# Designing a minibinder for a bleomycin resistance protein

The target is a bacterial bleomycin resistance protein.

Target sequence: MFGGPIPILRSFDEARTKAFYIDFLGFEMVFEHLFEPGLPLYFGVRRGECQLHVSEHYGDGSPGAAVRIPVDDVVAYAAALRAHHHGNARPGIPGSTPWGTREITITDPSGNRLTFYSTDPERQDDTDA

Starting binder: NEEEEEKEILLSFYKDPEFYSKKWKEYQEEIAEHTRKHPTKEEMDEFIKKLYKKMAEDMREYLKKKEKQ

Folding the sequences together gives this model.
Amino acid sequence: MFGGPIPILRSFDEARTKAFYIDFLGFEMVFEHLFEPGLPLYFGVRRGECQLHVSEHYGDGSPGAAVRIPVDDVVAYAAALRAHHHGNARPGIPGSTPWGTREITITDPSGNRLTFYSTDPERQDDTDA
Amino acid sequence: NEEEEEKEILLSFYKDPEFYSKKWKEYQEEIAEHTRKHPTKEEMDEFIKKLYKKMAEDMREYLKKKEKQ
Repeated sequence: MFGGPIPILRSFDEARTKAFYIDFLGFEMVFEHLFEPGLPLYFGVRRGECQLHVSEHYGDGSPGAAVRIPVDDVVAYAAALRAHHHGNARPGIPGSTPWGTREITITDPSGNRLTFYSTDPERQDDTDA
Repeated sequence: NEEEEEKEILLSFYKDPEFYSKKWKEYQEEIAEHTRKHPTKEEMDEFIKKLYKKMAEDMREYLKKKEKQ
């Protein structure tokens, strides 16, 4: 049995990144590894079964990583995010996909792209109406 | 004191690119393994404290081997 993955996302701005994941996206900080100011930051956030690590360490991650995150109700989640009015992040209404999901993509302060998605229970394949 | 020595050793870890690039990935895996167990805040704080001690010990051993060469 494989365990769940833990993506390691590149960060260039500690304060903005923490505010984005914790204050805006509603993740909870699990740990922080910052020995002293000026040394590379490494911290972890979690929400439900989703855990992400964020790194300033040399050689970790690449800018512009993409992660897909299943959520129970992406429509409700996106509505909650729109109510926060955090910086330039203003997510729209989740869109339907041909493969049966609703989803929305949000870019973090360092250029990482997070796609939150849910199964679209009202999707109908109507090729023979 | 011991805390000040530990800090000095840990600072030297981040300044040694050969040792840092090799060992950091190992420490990342230890962190990942531990966090998959969904530790409490107290368990995670204790783990991080132990990790700092382990990093300092690993650096001390590395420096001793380097001096013997």

Every structure and outcome here is a computer prediction, with nothing measured in a laboratory.

## 1. Q28N

The starting binder has no reliable placement on the target, so its contacts are unknown. What happens if Q28, in its second helix, is shortened to asparagine?

Result: The swap is expected to hurt. The mutant also lacks a clear placement, leaving no contacts to explain why. The starting binder remains the current lead.

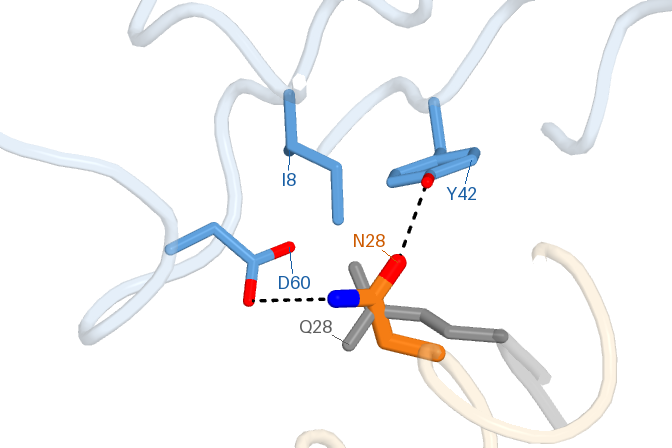
Q28N near target I8, Y42 and D60, with the old side chain gray, the new one orange and target residues blue. These views use one predicted model apiece and draw its polar contacts as dashes; some don't hold up in repeat predictions, and the text doesn't count them.

## 2. Y14V/W24L/R36E

Still without known contacts, what if we shrink binder Y14 in helix 1 and W24 in helix 2, and reverse the charge of R36?

Result: Computed binding goes down. The binder still finds no definite site, so the cause is unclear.

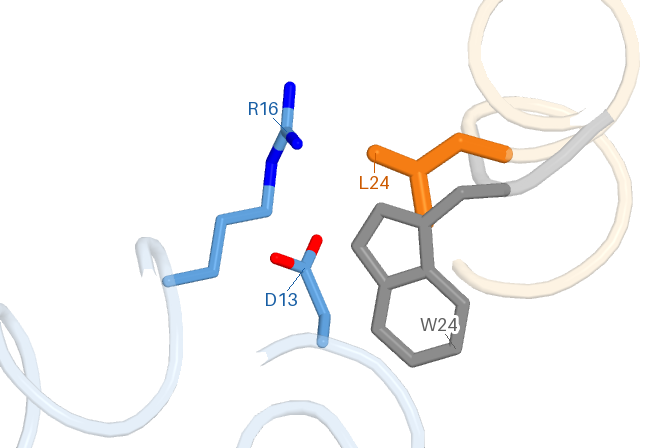
W24L near target D13 and R16, with the old binder overlaid on the new pose.

## 3. T35Y

Binder T35 lies late in helix 2, with no known partner. How does a bulky tyrosine fare here?

Result: It is predicted to impair binding. The placement stays uncertain and offers no explanation.

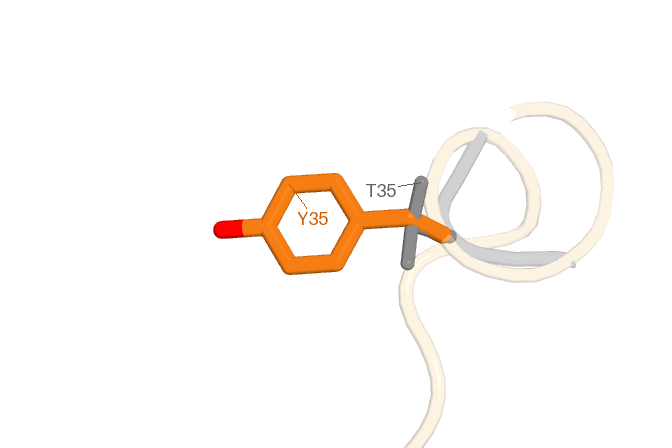
T35Y, with the old binder overlaid on the new pose and no target residue near enough to draw.

## 4. Y52F

Binder Y52, in helix 3, likewise has no assignable contacts. What does removing its hydroxyl do?

Result: Computed binding rises sharply, and this mutant becomes the current lead. The binder now has a well-defined position, with F52 against target H33, L34 and F35. This largely nonpolar patch probably favors a plain ring, since burying a hydroxyl without a partner is costly.

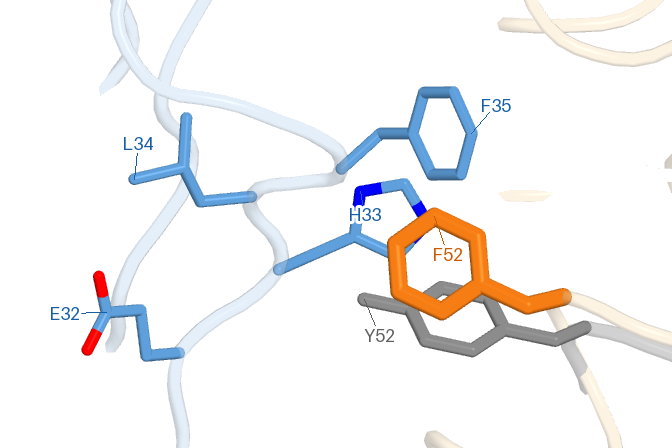
Y52F beside target E32, H33, L34 and F35.

## 5. T35D

Binder T35 now touches target F31 and hydrogen-bonds to Q51. What if it becomes a negatively charged aspartate?

Result: The mutant is expected to be a weaker binder, so T35 stays. D35 keeps both partners and adds hydrogen bonds, including to target H53, while binder H38 bonds to target Q51. These gains do not explain the decline; pulling a charge out of water may cost more than they repay.

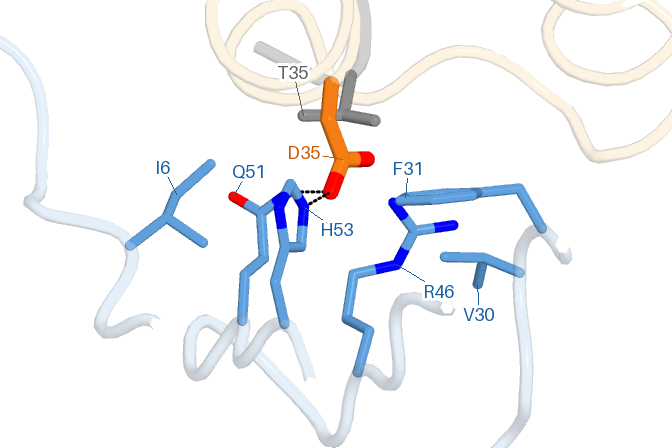
T35D among target F31, R46, Q51 and H53.

## 6. Y20A/I31M/M44Q

In helix 2, binder Y20 hydrogen-bonds to target H57, and I31 rests against target F31, H33 and Y42. In helix 3, M44 meets target V30 and F31. What follows from swapping all three?

Result: Predicted binding falls steeply, and the defined placement is lost. Removing a ring and altering nonpolar contacts may loosen the fit, though no single swap can be blamed.

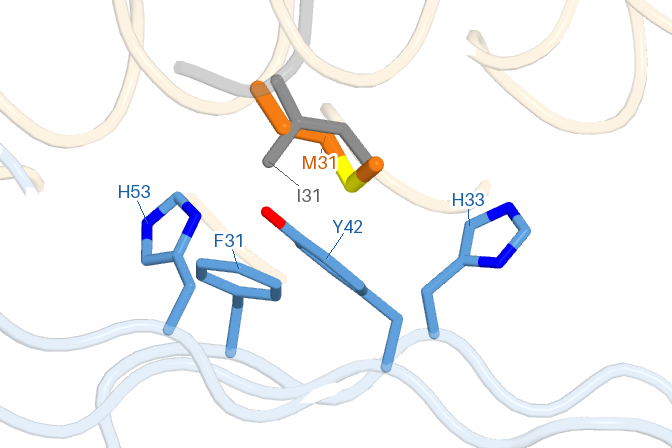
I31M near target F31, H33, Y42 and H53.

## 7. L11I/Y14F/R36A

Binder L11 and Y14 both touch target F35, with Y14 also reaching L39 and P40. Binder R36 lies against target I6. How do two conservative swaps and a truncation play out?

Result: They are expected to hurt badly. The mutant cannot be placed reliably, and the effects of new branching, a missing hydroxyl and a lost arginine are inseparable.

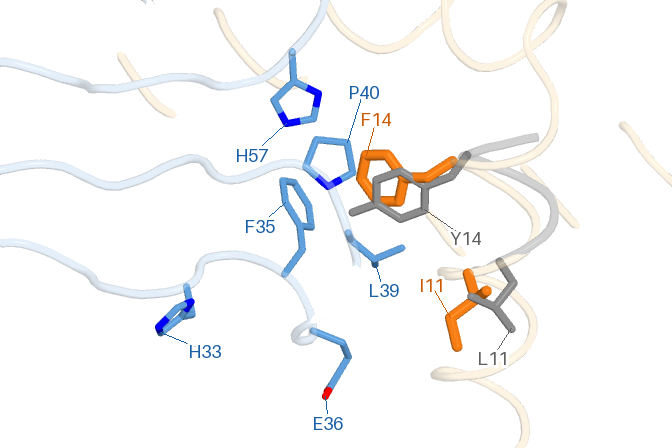
Y14F/L11I near target F35, E36, L39 and P40.

## 8. K7R/Y14F/I48V

Binder K7 touches target F35 and forms a salt bridge with E36. Y14 covers target F35, L39 and P40, while I48 in helix 3 meets target F31 and H33. What if each becomes a close chemical relative?

Result: Computed binding drops sharply, with no settled pose. Y14F is shared with the previous mutant, which makes it a suspect, but neither isolates it.

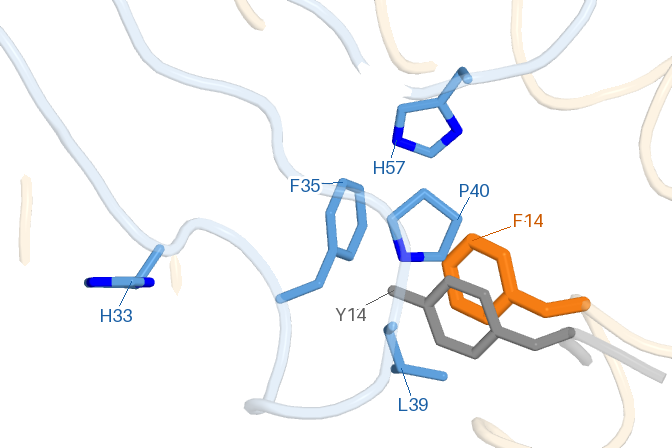
Y14F beside target F35, L39, P40 and H57.

## 9. Q28R/A32I/M55Q

Binder Q28 touches target Y42 and hydrogen-bonds to D60. A32 grazes target I6 and H53, and M55 in helix 3 leans on target H33. What do a new charge, more bulk and an amide bring?

Result: The swaps are predicted to improve binding, and all three enter the current lead. R28 keeps the contact with target Y42 and forms a salt bridge with D60, Q55 hydrogen-bonds to target H33, and I32 makes only glancing contact. Charge pairing is a plausible reason, although its share is unknown.

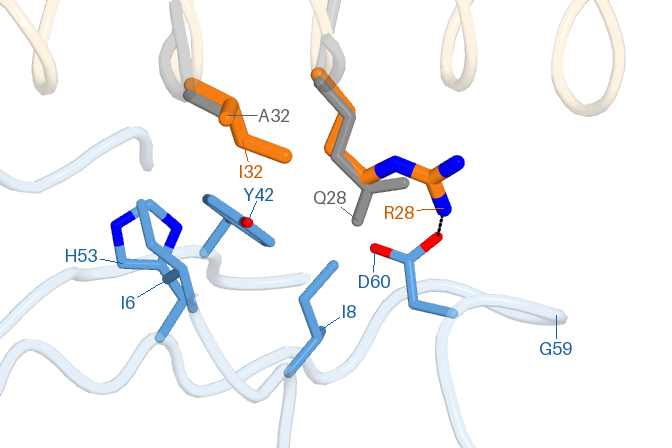
Q28R/A32I near target I6, I8, Y42, H53 and D60.

## 10. Y14I

Binder Y14 spans target loop residues F35, L39 and P40. What happens with isoleucine in its place?

Result: This is expected to be a much weaker binder. I14 reaches only target L39. Binder K7 and L11 lose target F35, although Q55 gains it, and binder T35 loses its bond to target Q51. The broad tyrosine side chain probably helps seat helix 1 against the loop.

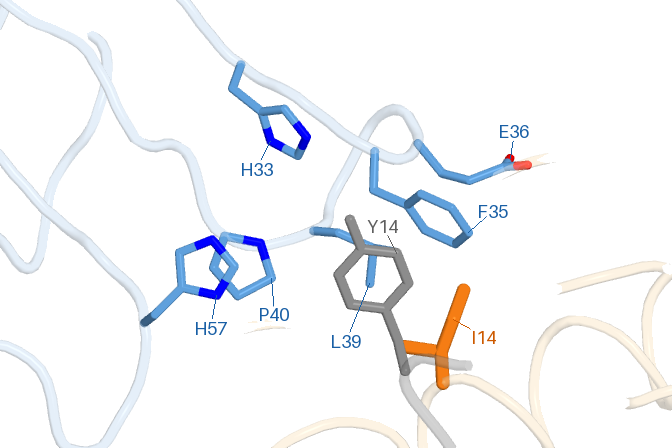
Y14I beside target F35, L39 and P40.

## 11. W24S/R28F/F52H

Binder W24 touches target H33, Y42 and H57 and hydrogen-bonds to D60. R28 also pairs with target D60, and F52 covers target H33, L34 and F35. How does the interface respond to serine, phenylalanine and histidine at these positions?

Result: Predicted binding is severely impaired, and the pose becomes uncertain. Losing a large ring and a salt bridge while making position 52 more polar could all contribute.

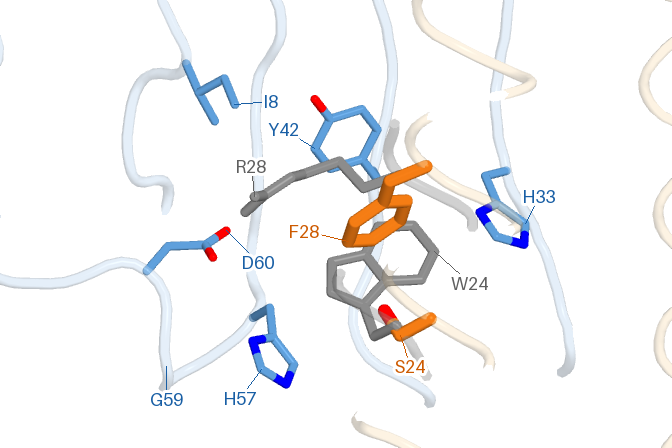
W24S/R28F near target H33, Y42, H57 and D60.

## 12. Y14S/Y20Q/Q55M

Binder Y14 lies on target F35, L39 and P40, while Y20 and Q55 hydrogen-bond to target H57 and H33, respectively. What if both tyrosines become smaller polar residues and methionine returns?

Result: Computed binding goes far down, with no dependable placement. Since an earlier lead sits securely with M55, the lost rings are the likelier cause.

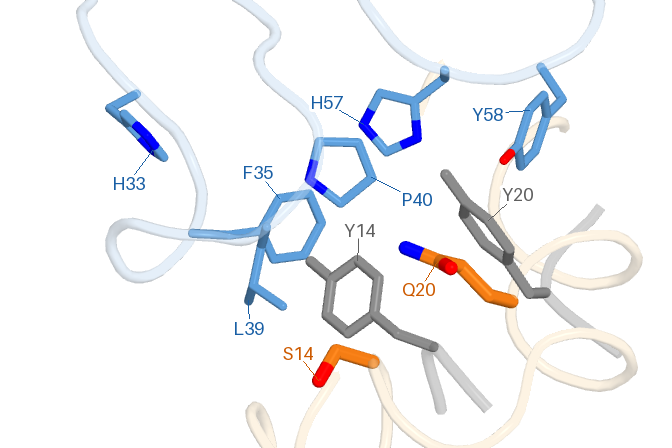
Y14S/Y20Q near target F35, L39, P40, H57 and Y58.

## 13. T35D

Binder T35 still touches target F31 and bonds to Q51. How does aspartate fare now that the current lead carries Q28R/A32I/M55Q?

Result: Predicted binding is essentially unchanged, and T35 stays. D35 hydrogen-bonds to target Q51 and H53 and this time forms a salt bridge with R46. Binder H38 also bonds to target R46, and I48 regains target F31. A positive partner may offset the cost of burying aspartate, which would explain the difference from mutant 5.

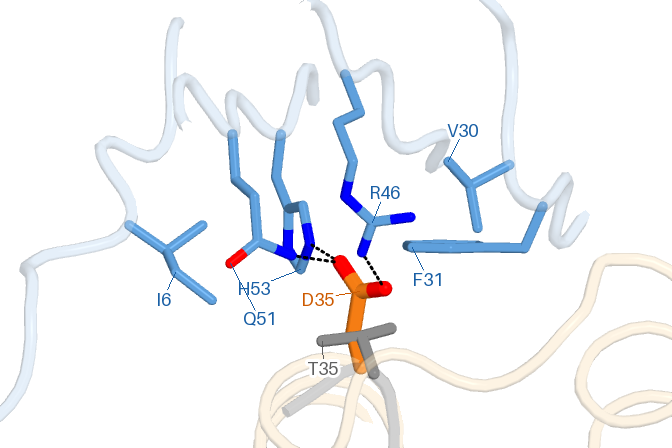
T35D among target F31, R46, Q51 and H53.

## 14. K7L

Binder K7, in helix 1, lies along target F35 and pairs with E36. What does an uncharged leucine do here?

Result: The swap is expected to hurt. L7 makes no lasting contact, and binder T35 loses its bond to target Q51. Lysine's reach and charge seem to suit this acidic spot.

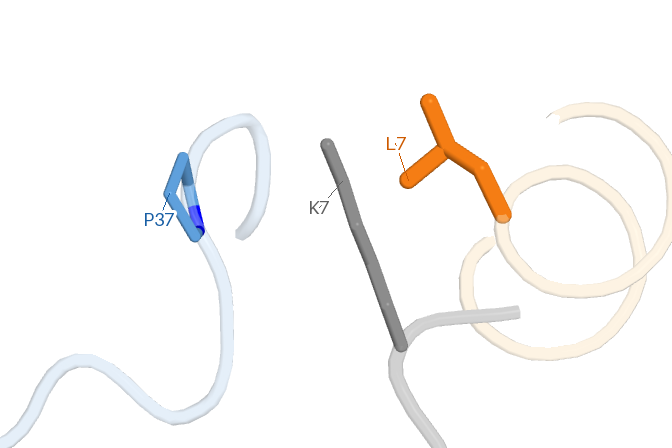
K7L near target P37, with the old binder overlaid on the new pose.

## 15. K7S/I48T/F52H

Binder K7 meets target F35 and E36, I48 touches target H33, and F52 covers target H33, L34 and F35. What if all three become neutral polar residues?

Result: A far weaker binder is predicted, with no clear placement. Losing the salt bridge and nonpolar surface together is a likely reason.

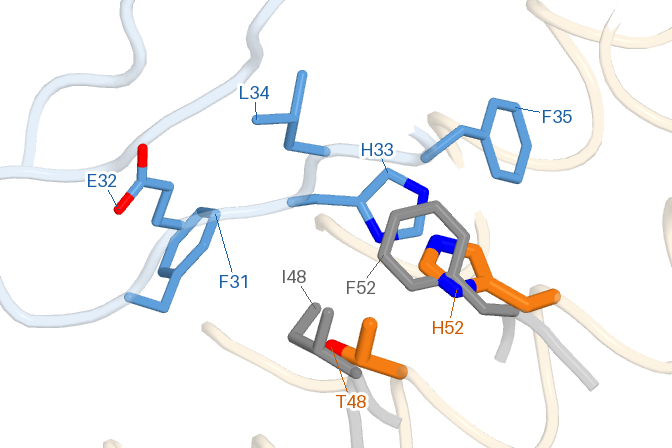
F52H/I48T near target F31, H33, L34 and F35.

## 16. S21K/T35D/H38F

Binder S21 in helix 2 and H38 in the following loop have no consistent partners, while T35 meets target F31 and Q51. What happens when aspartate arrives with swaps at those two positions?

Result: Computed binding goes up, making this the current lead. K21 touches target Y58, D35 pairs with target R46 and bonds to Q51 and H53, and F38 rests on target R46, E49 and Q51. Binder P39 gains a backbone hydrogen bond to target R46, and M44 and I48 pick up target V30 and F31, though binder R36 leaves target I6. Because T35D alone is neutral in this background, the gain probably needs K21, F38 or both, which widen the interface.

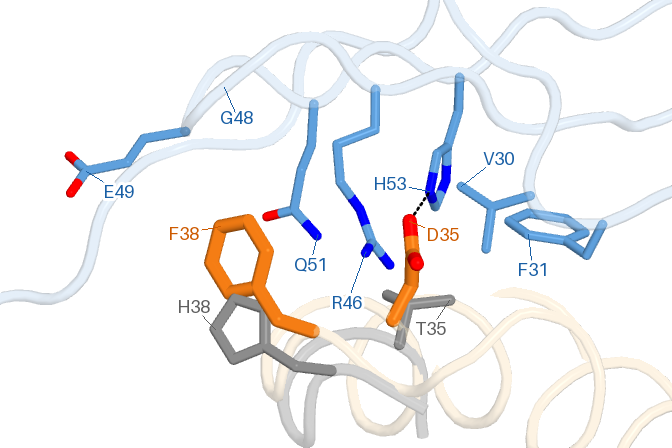
T35D/H38F near target F31, R46, E49, Q51 and H53.

## 17. L10W

Binder L10, in helix 1, touches target F35. What does a much larger tryptophan do?

Result: It is predicted to impair binding, so L10 stays. W10 still meets target F35, but binder K7 and L11 lose that contact, and K21 leaves target Y58. The large ring may crowd out its neighbors.

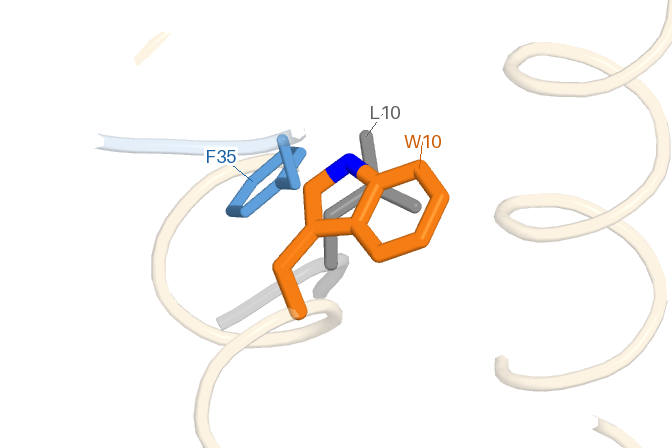
L10W beside target F35.

## What this target wants from a binder

The best design is mutant 16, carrying S21K/Q28R/A32I/T35D/H38F/Y52F/M55Q. It is expected to be a far stronger binder than the starting design.

Final sequence: NEEEEEKEILLSFYKDPEFYKKKWKEYREEIIEHDRKFPTKEEMDEFIKKLFKKQAEDMREYLKKKEKQ

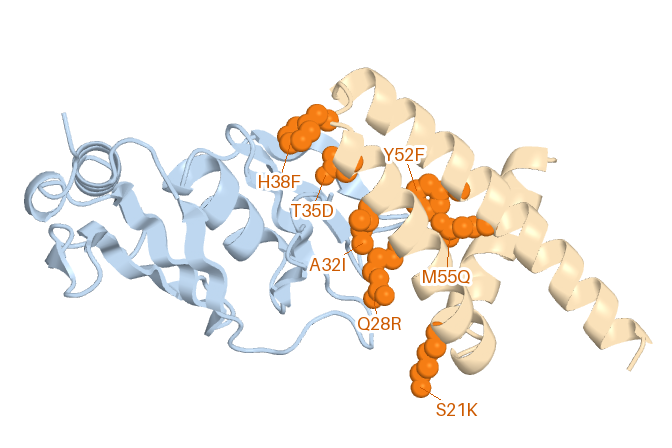
The final complex, with the target pale blue, the binder pale orange and side chains that differ from the start as orange spheres.

The predictions favor nonpolar coverage of the target's strand and loop from V30 to P40. The clearest evidence comes from single swaps in the binder: phenylalanine over tyrosine at 52, tyrosine over isoleucine at 14, lysine over leucine at 7, and leucine over tryptophan at 10. All four positions contact target F35, and K7 also pairs with target E36.

Binder L11, I31, M44 and I48 extend that nonpolar surface, while the rings of Y20 and W24 meet target H57. The predictions favor keeping them, although they are only tested in combinations.

Combined swaps also support matching the target's polar groups: binder R28 with target D60, Q55 with target H33, and D35 with target R46. That aspartate brings no predicted gain alone and is favored only alongside K21 and F38.

The changes to avoid, by these predictions, are adding polarity at binder position 52, shrinking the interface's aromatic residues, removing the charge that faces target E36, and crowding target F35.